# Designing a minibinder for the RPN6 PCI domain

The target is the PCI domain of RPN6, a 26S proteasome regulatory subunit from Saccharomyces cerevisiae.

Target sequence: AFSYFFESFESYHNLTTHNSYEKACQVLKYMLLSKIMLNLIDDVKNILNAKYTKETYQSRGIDAMKAVAEAYNNRSLLDFNTALKQYEKELMGDELTRSHFNALYDTLLESNLCKIIEPFECVEISHISKIIGLDTQQVEGKLSQMILDKIFYGVLDQGNGWLYVYETPN

Starting binder: GPPPIFRQKSGFYHDDMYDEVEENWDKLSEKEREDLIDFLIKVIKLHDYEDADEIIEKLRERFQ

Predicted complex (target, then binder):
């Protein structure tokens, strides 16, 4: 994957036109995103500190990629969402990166929710909402989707605002 | 073992992609795996390399 990105980046980087510069930034962003998805945080840091990156990205763009990479590596939903909001212009420049940064957010949300519900057989949705920092409608919707997708086995009692969690389906 | 990433002039051939994905595959959840492969396929299509269809087919065969 990364030889593909690097050959593309080198081709665009060596050209001096404005269109080639924009494409070099885009390819570098894709390379960094793939490294984040593979949980290769040291590679991300090395690429971001490289001379060719500093010649390609503005300082703010480098800060943006560092923020999302660190947040994802630490599995911090709050830090990740904060970075996406703060650096929207730098991170969400095209539909492909927007789609996949949103996919990473969704992955973190699922992981964080699973950890929150793990010790419970029954838990209030409001309790989960307080811990995760999302309103009850967002939490309920995501938990429902996770049950449908078989991420965990459970039942939502919307009347009482409870989630029942089971170890296995029967 | 494979040479250091900068030993060769062209250095960075697409055949390394499959090995790096495979080396880290076990660390990824099912959702992360699906998202990664979807992303890689879309990037390869965007650049429209001469052998893009072959690369994409190999990704699907090995990882989907």
């Amino acid at each position: 994957a990364f030889s593909y990105f690097f050959e593309s980046f080198e081709s665009y980087h060596n050209l001096t036109t404005h269109n080639s510069y924009e494409k070099a930034c885009q390819v570098l962003k894709y390379m960094l995103l793939s490294k984040i998805m593979l949980n290769l945080i040291d590679d991300v840091k090395n690429i971001l500190n490289a001379k060719y990156t500093k010649e390609t990205y503005q300082s703010r763009g480098i800060d943006a990629m560092k923020a999302v990479a660190e947040a994802y590596n630490n599995r911090s939903l709050l830090d990740f969402n904060t970075a996406l909001k703060q650096y929207e212009k730098e991170l969400m420049g095209d539909e492909l990166t927007r789609s996949h940064f949103n996919a990473l957010y969704d992955t973190l949300l699922e992981s964080n929710l699973c950890k929150i519900i793990e010790p419970f057989e029954c838990v209030e949705i409001s309790h989960i909402s307080k811990i995760i920092g999302l309103d009850t409608q967002q939490v309920e919707g995501k938990l429902s989707q996770m049950i449908l997708d078989k991420i965990f086995y459970g039942v939502l009692d919307q009347g009482n605002g409870w989630l029942y969690v089971y170890e296995t389906p029967n | 073992g494979p040479p250091p990433i900068f030993r060769q002039k062209s250095g960075f051939y697409h055949d390394d992609m499959y090995d790096e994905v495979e080396e880290n595959w076990d660390k990824l959840s099912e959702k992360e795996r699906e998202d990664l492969i979807d992303f890689l396929i879309k990037v390869i299509k965007l650049h429209d390399y001469e052998d893009a269809d072959e690369i994409i087919e190999k990704l699907r065969e090995r990882f989907q």

All structures and effects described here come from computational predictions of the binding interface, not from measurements.

## The binder's first helices and their neighbours

Q: Step 1 makes S10->H in binder helix 1, where serine has no lasting contact with the target. What does a larger side chain do?

A: Predicted binding is about the same. H10 reaches target F6 to no clear benefit, so the starting binder remains the parent sequence, on which the next step builds.

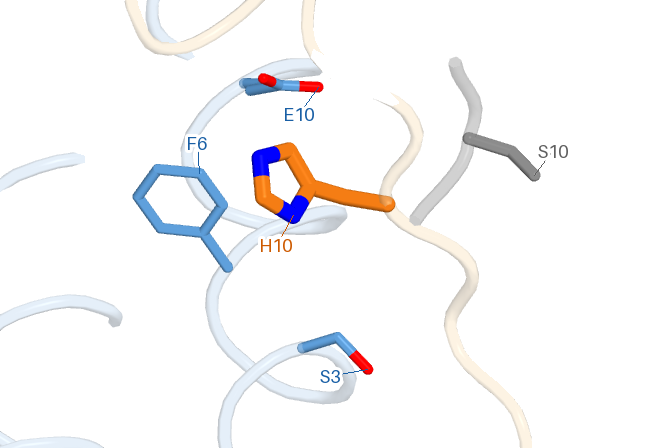
S10->H near target S3, F6 and E10, with the old side chain gray, the new one orange and target residues blue. Dashes in these pictures mark polar contacts in a single prediction; only those that persist from model to model count as bonds in the text.

Q: Step 2 combines H14->M in helix 2 with K31->Y and V43->W in helix 3. H14 grazes target S3, K31 forms a salt bridge with target D106, and V43 rests against target F5 and Y30. How does this fare?

A: It brings a large predicted loss, with no reliable bound arrangement. The missing charge or the bulk of tryptophan could be responsible.

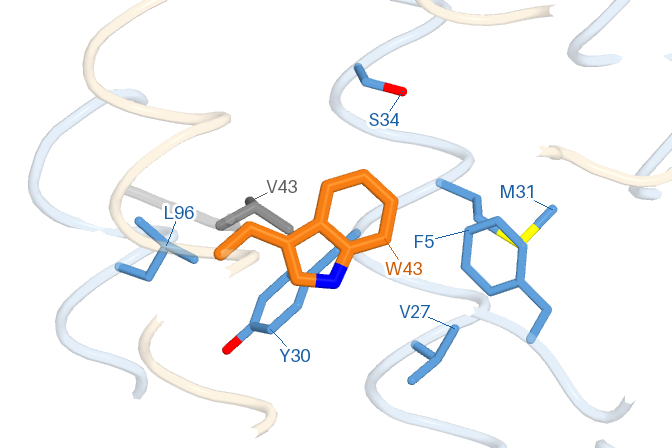
V43->W among target F5, V27, Y30, M31, S34 and L96.

Q: Step 3 tries F6->Y in helix 1 with E20->L and N24->R in helix 2. Binder F6 touches target F6, E20 pairs with target K35, and N24 skims target L38 and L40. What follows?

A: The design is predicted to bind far more weakly and cannot be placed with confidence. Leucine cannot keep the salt bridge, which is one possible cause.

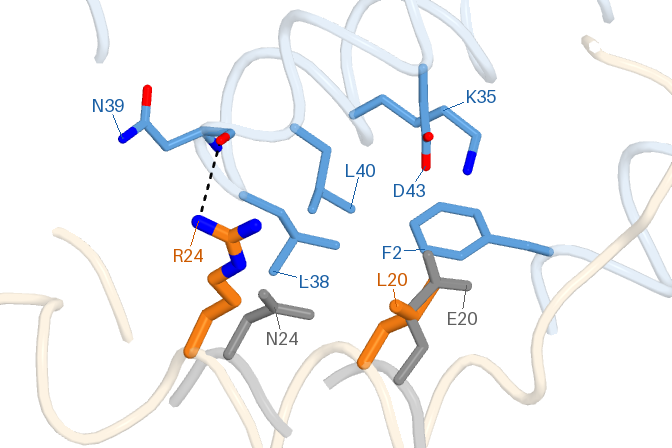
E20->L and N24->R near target F2, K35, L38, N39, L40 and D43.

## Binder helix 3 and the following loop

Q: Step 4 makes E20->L, F39->I, L40->I and H47->Y. E20 pairs with target K35, while F39 nestles among target Y30, L33, S34, M37, L96 and H100. Binder L40 and H47 touch target F5 and V27, respectively. What is the effect?

A: Predicted binding is far worse, and no convincing complex emerges. Isoleucine may fill the phenylalanine site poorly, though the other substitutions could also contribute.

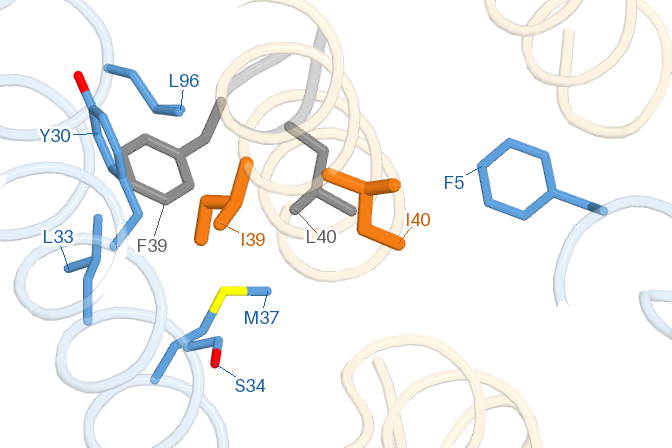
F39->I and L40->I near target F5, Y30, L33, S34, M37 and L96, with the old binder overlaid on the new pose.

Q: Step 5 brings E34->K, Y49->F and K58->E. Only the loop residue Y49 has steady contacts, touching target Y4 and hydrogen bonding to target S8. Does the prediction move?

A: Hardly, and the parent sequence stays. F49 keeps the Y4 contact without the hydrogen bond, suggesting that the hydroxyl is dispensable here.

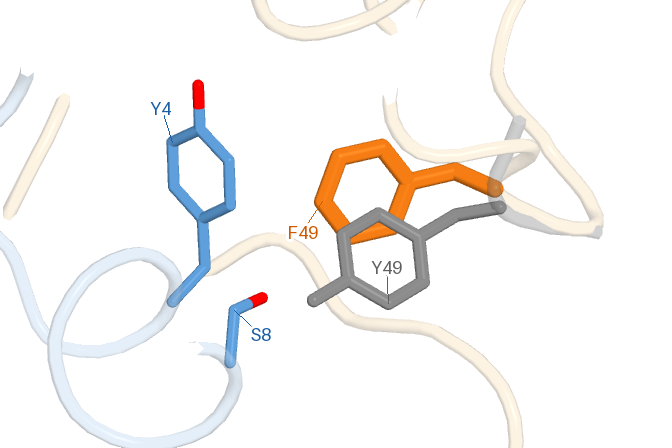
Y49->F beside target Y4 and S8.

Q: Step 6 makes H47->T late in helix 3, where histidine leans on target V27. How does threonine compare?

A: It is predicted to bind worse. T47 hydrogen bonds to target Y4, but the binder shifts, pulling its L28 off target L38 and loosening its K31 against target D106 and T107. Those distant losses probably outweigh the new bond.

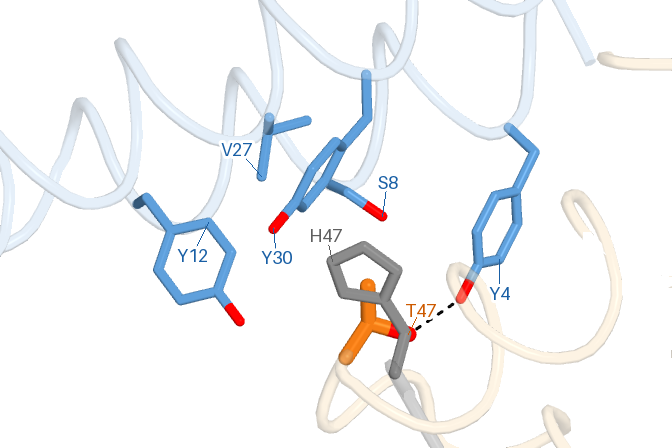
H47->T with target Y4, S8, Y12, V27 and Y30.

## In and around binder helix 2

Q: Step 7 makes F12->P near the start of helix 2, where phenylalanine only brushes target E10. What does proline do?

A: It gives a predicted gain and enters the parent sequence. P12 has no steady target contact, though binder D51 now touches target Y4. The contacts explain little; proline's constrained backbone may suit the beginning of a helix.

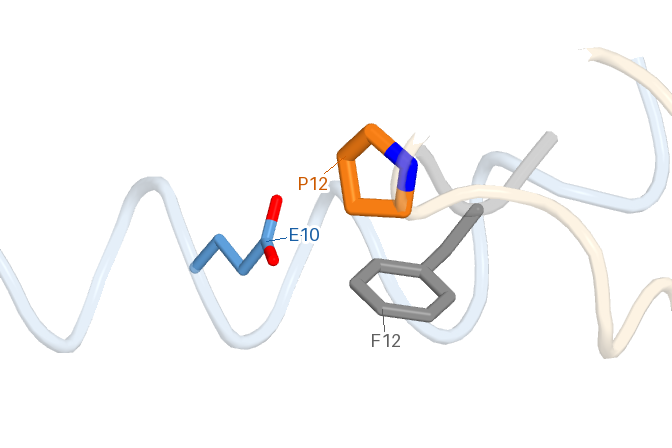
F12->P near target E10, with the old binder overlaid on the new pose.

Q: Step 8 introduces V21->W, N24->Y and L36->Y. V21 and N24 lightly touch target L38, and L36 sits against target M37 and L38. How do aromatic rings fare here?

A: The predicted loss is large, leaving no dependable binding geometry. Together, the rings may overcrowd the surface around target L38.

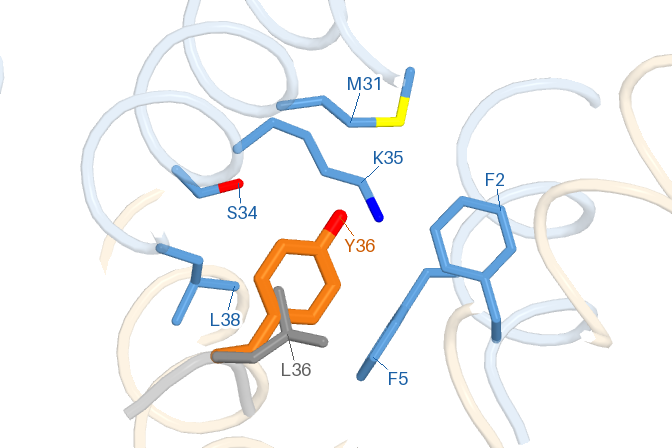
L36->Y near target F2, F5, M31, S34, K35 and L38, with the old binder overlaid on the new pose.

Q: Step 9 makes K9->H at a helix 1 position with no regular target partner. What changes?

A: Predicted binding stays level, so the substitution is not kept. H9 hydrogen bonds to target E7, but the binder shifts and its D51 leaves target Y4, perhaps an even trade.

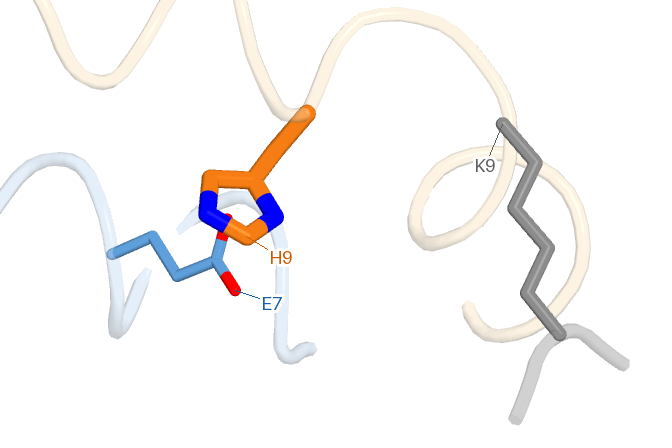
K9->H beside target E7, with the old binder overlaid on the new pose.

## The charged contacts of binder helices 2 and 3

Q: Step 10 combines P12->Y, Y18->L, K31->E and D35->E. P12 lacks a steady partner, Y18 touches target F2, K31 bonds with target A103, D106 and T107, and D35 grazes target T107 and its surroundings. What results?

A: The design is predicted to bind far worse, and its placement is uncertain. Glutamate at position 31 may repel target D106, although that substitution is never tested alone.

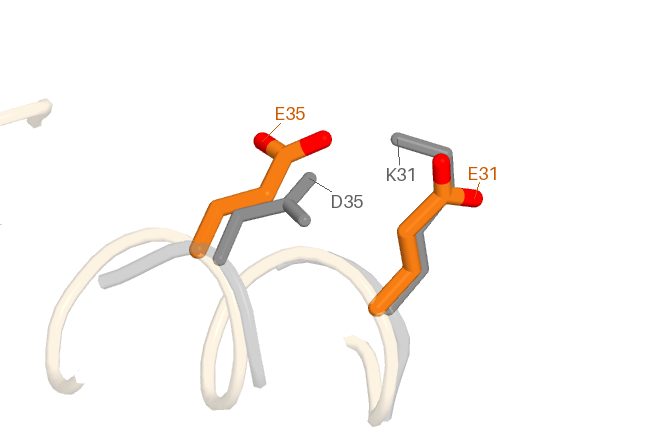
K31->E and D35->E, with the old binder overlaid on the new pose.

Q: Step 11 makes E20->D, E34->K, K42->S and H47->E. E20 pairs with target K35, E34 has no steady partner, K42 touches target L96, and H47 meets target Q26, V27 and Y30. How does this set do?

A: A slight predicted gain carries all four forward. D20 preserves the salt bridge, E47 hydrogen bonds to target Y12, S42 skims target L96 and H100, and K34 stays free. No single substitution can take the credit.

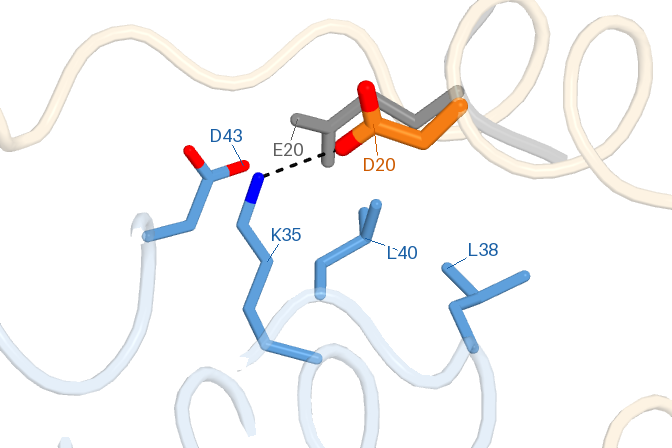
E20->D with target K35, L38, L40 and D43.

Q: Step 12 tries D16->E, D19->R, L36->I and L46->K. D16 touches target A1, D19 has no lasting contact, L36 meets target M37 and L38, and L46 rests on target Y30. What happens?

A: The binder is predicted to bind slightly more tightly and becomes the parent sequence. E16 reaches target K35 and the backbone of target F5, while R19 brushes target Y4. I36 adds target S34, and K46 adds target L96. The binder also shifts, bringing its Y13 onto target V27 and its M17 onto target Y30 and M31. This reseating of helix 2 may explain the gain.

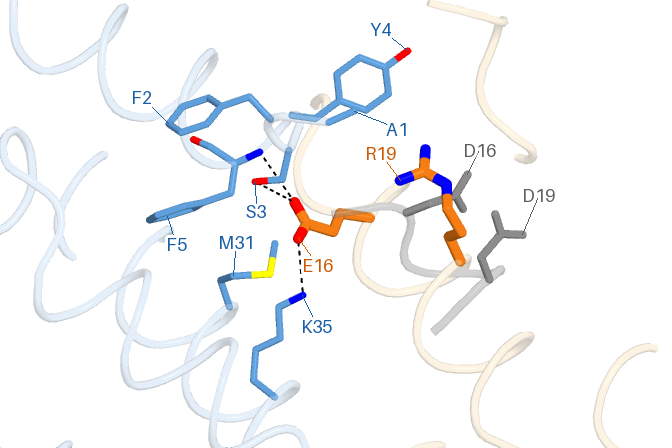
D16->E and D19->R near target A1, F2, S3, Y4, F5, M31 and K35.

## Around target Y4 and T107

Q: Step 13 makes G1->Y at the binder's N-terminus, where glycine has a backbone hydrogen bond with target Y4. Does a ring matter?

A: Predicted binding is essentially unchanged, and glycine stays. Y1 lies against target Y4 and hydrogen bonds to it, but a flexible chain end may offer little anchorage.

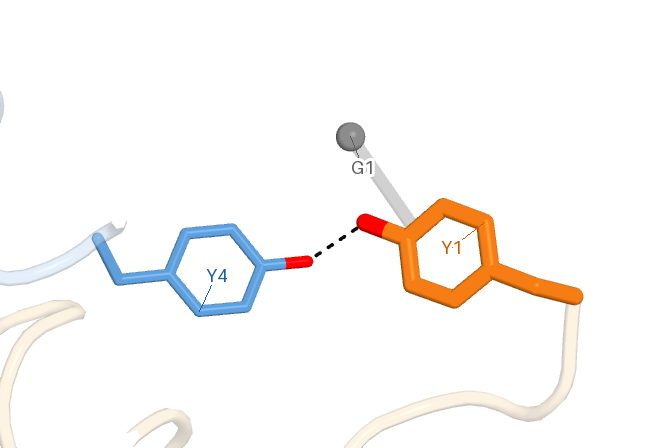
G1->Y beside target Y4, with the old binder overlaid on the new pose.

Q: Step 14 combines S10->L, D35->N and E61->K in helices 1, 3 and 4. Only D35 engages the target, through a hydrogen bond to T107. What is the outcome?

A: This design is predicted to bind better and is carried forward. N35 keeps the hydrogen bond, L10 and K61 find no steady partners, and binder K31 gains a salt bridge to target E110. Removing a negative charge near the target's acidic D106 and E110 plausibly helps, though the three effects cannot be separated.

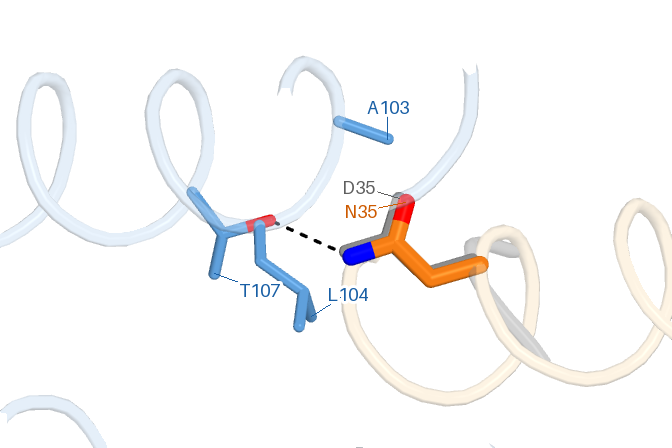
D35->N near target A103, L104 and T107.

## Around target M31 and K35

Q: Step 15 makes Y13->L, H14->G, D20->E and S42->E. Y13 covers target S8, V27 and M31, H14 has no steady contact, D20 pairs with target K35, and S42 hydrogen bonds to target H100. How does it compare?

A: There is a slight predicted loss. E20 and E42 retain those polar bonds, but L13 misses target V27, and binder E16 loses its salt bridge to target K35. A smaller side chain and a flexible glycine may unsettle helix 2.

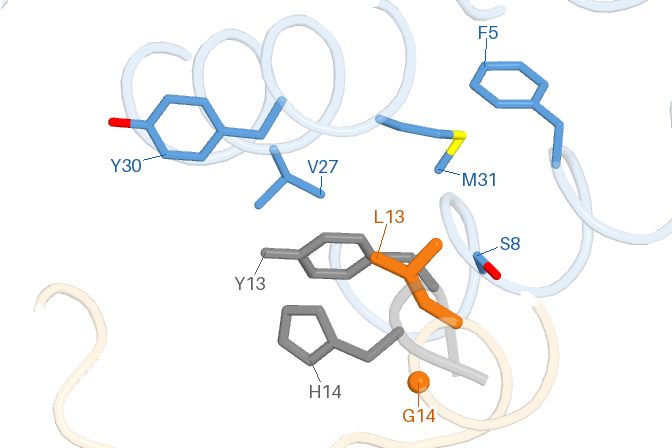
Y13->L and H14->G near target F5, S8, V27, Y30 and M31.

Q: Step 16 tries P12->F, Y13->L, D20->E and E47->L. P12 now touches target Y4 and S8, Y13 and D20 sit as before, and E47 bonds with target K23 and Q26. What does this do?

A: The design is predicted to bind more weakly. F12 grazes target M31, L13 keeps only M31, and E20 still pairs with target K35. L47 merely brushes target Y30. Lost polar bonds at position 47 and looser helix 2 packing are both plausible causes.

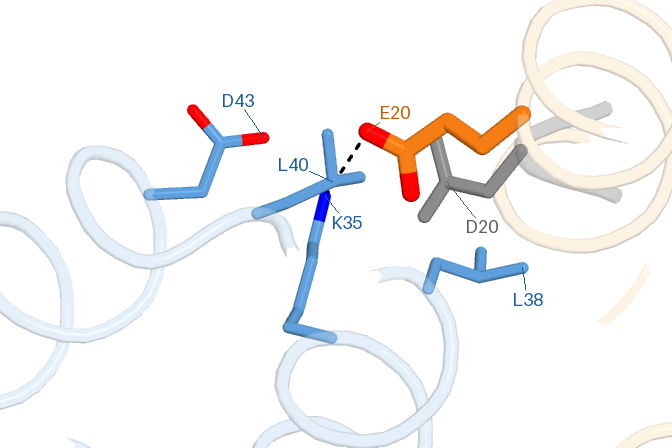
D20->E with target K35, L38, L40 and D43.

## The whole interface

The best design comes from step 14 and includes the substitutions of steps 7, 11 and 12. It is predicted to bind far better than the start, with a confidently modelled interface.

Final binder: GPPPIFRQKLGPYHDEMYRDVEENWDKLSEKERKNIIDFLISVIKKEDYEDADEIIEKLRKRFQ

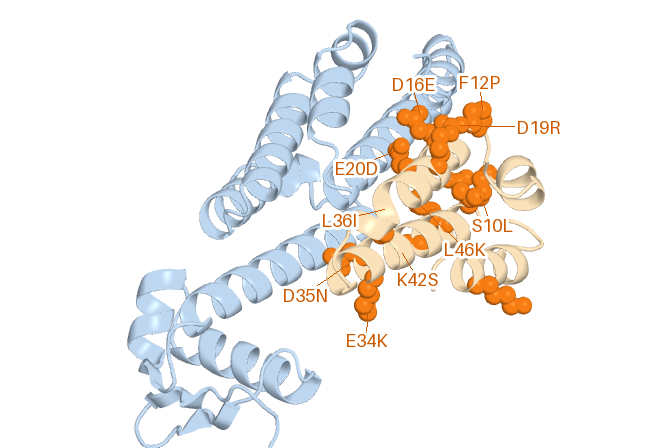
The final complex, with the target pale blue, the binder pale orange and side chains that differ from the start as orange spheres.

The predictions favor a hydrophobic centre, with binder F39 among target Y30, L33, M37 and L96. Moderately sized side chains surround it: binder V21, L28 and I36 on target L38, and binder M17 and V43 on target Y30. Helix 2 does well with proline at position 12, the only gain traced to a single substitution, and with tyrosine at 13.

Around that centre, the favored design matches the target's charges. Binder E16 and D20 face target K35, binder E32 faces target R75, and binder E47 faces target K23. Binder K31 pairs with target D106 and E110, while the neutral N35 and S42 hydrogen bond to target T107 and H100.

The predictions argue against large aromatics at binder positions 21, 36 and 43, replacing F39 with isoleucine, and removing the acid at 20 or the base at 31. These warnings all come from grouped substitutions, so each is an inference.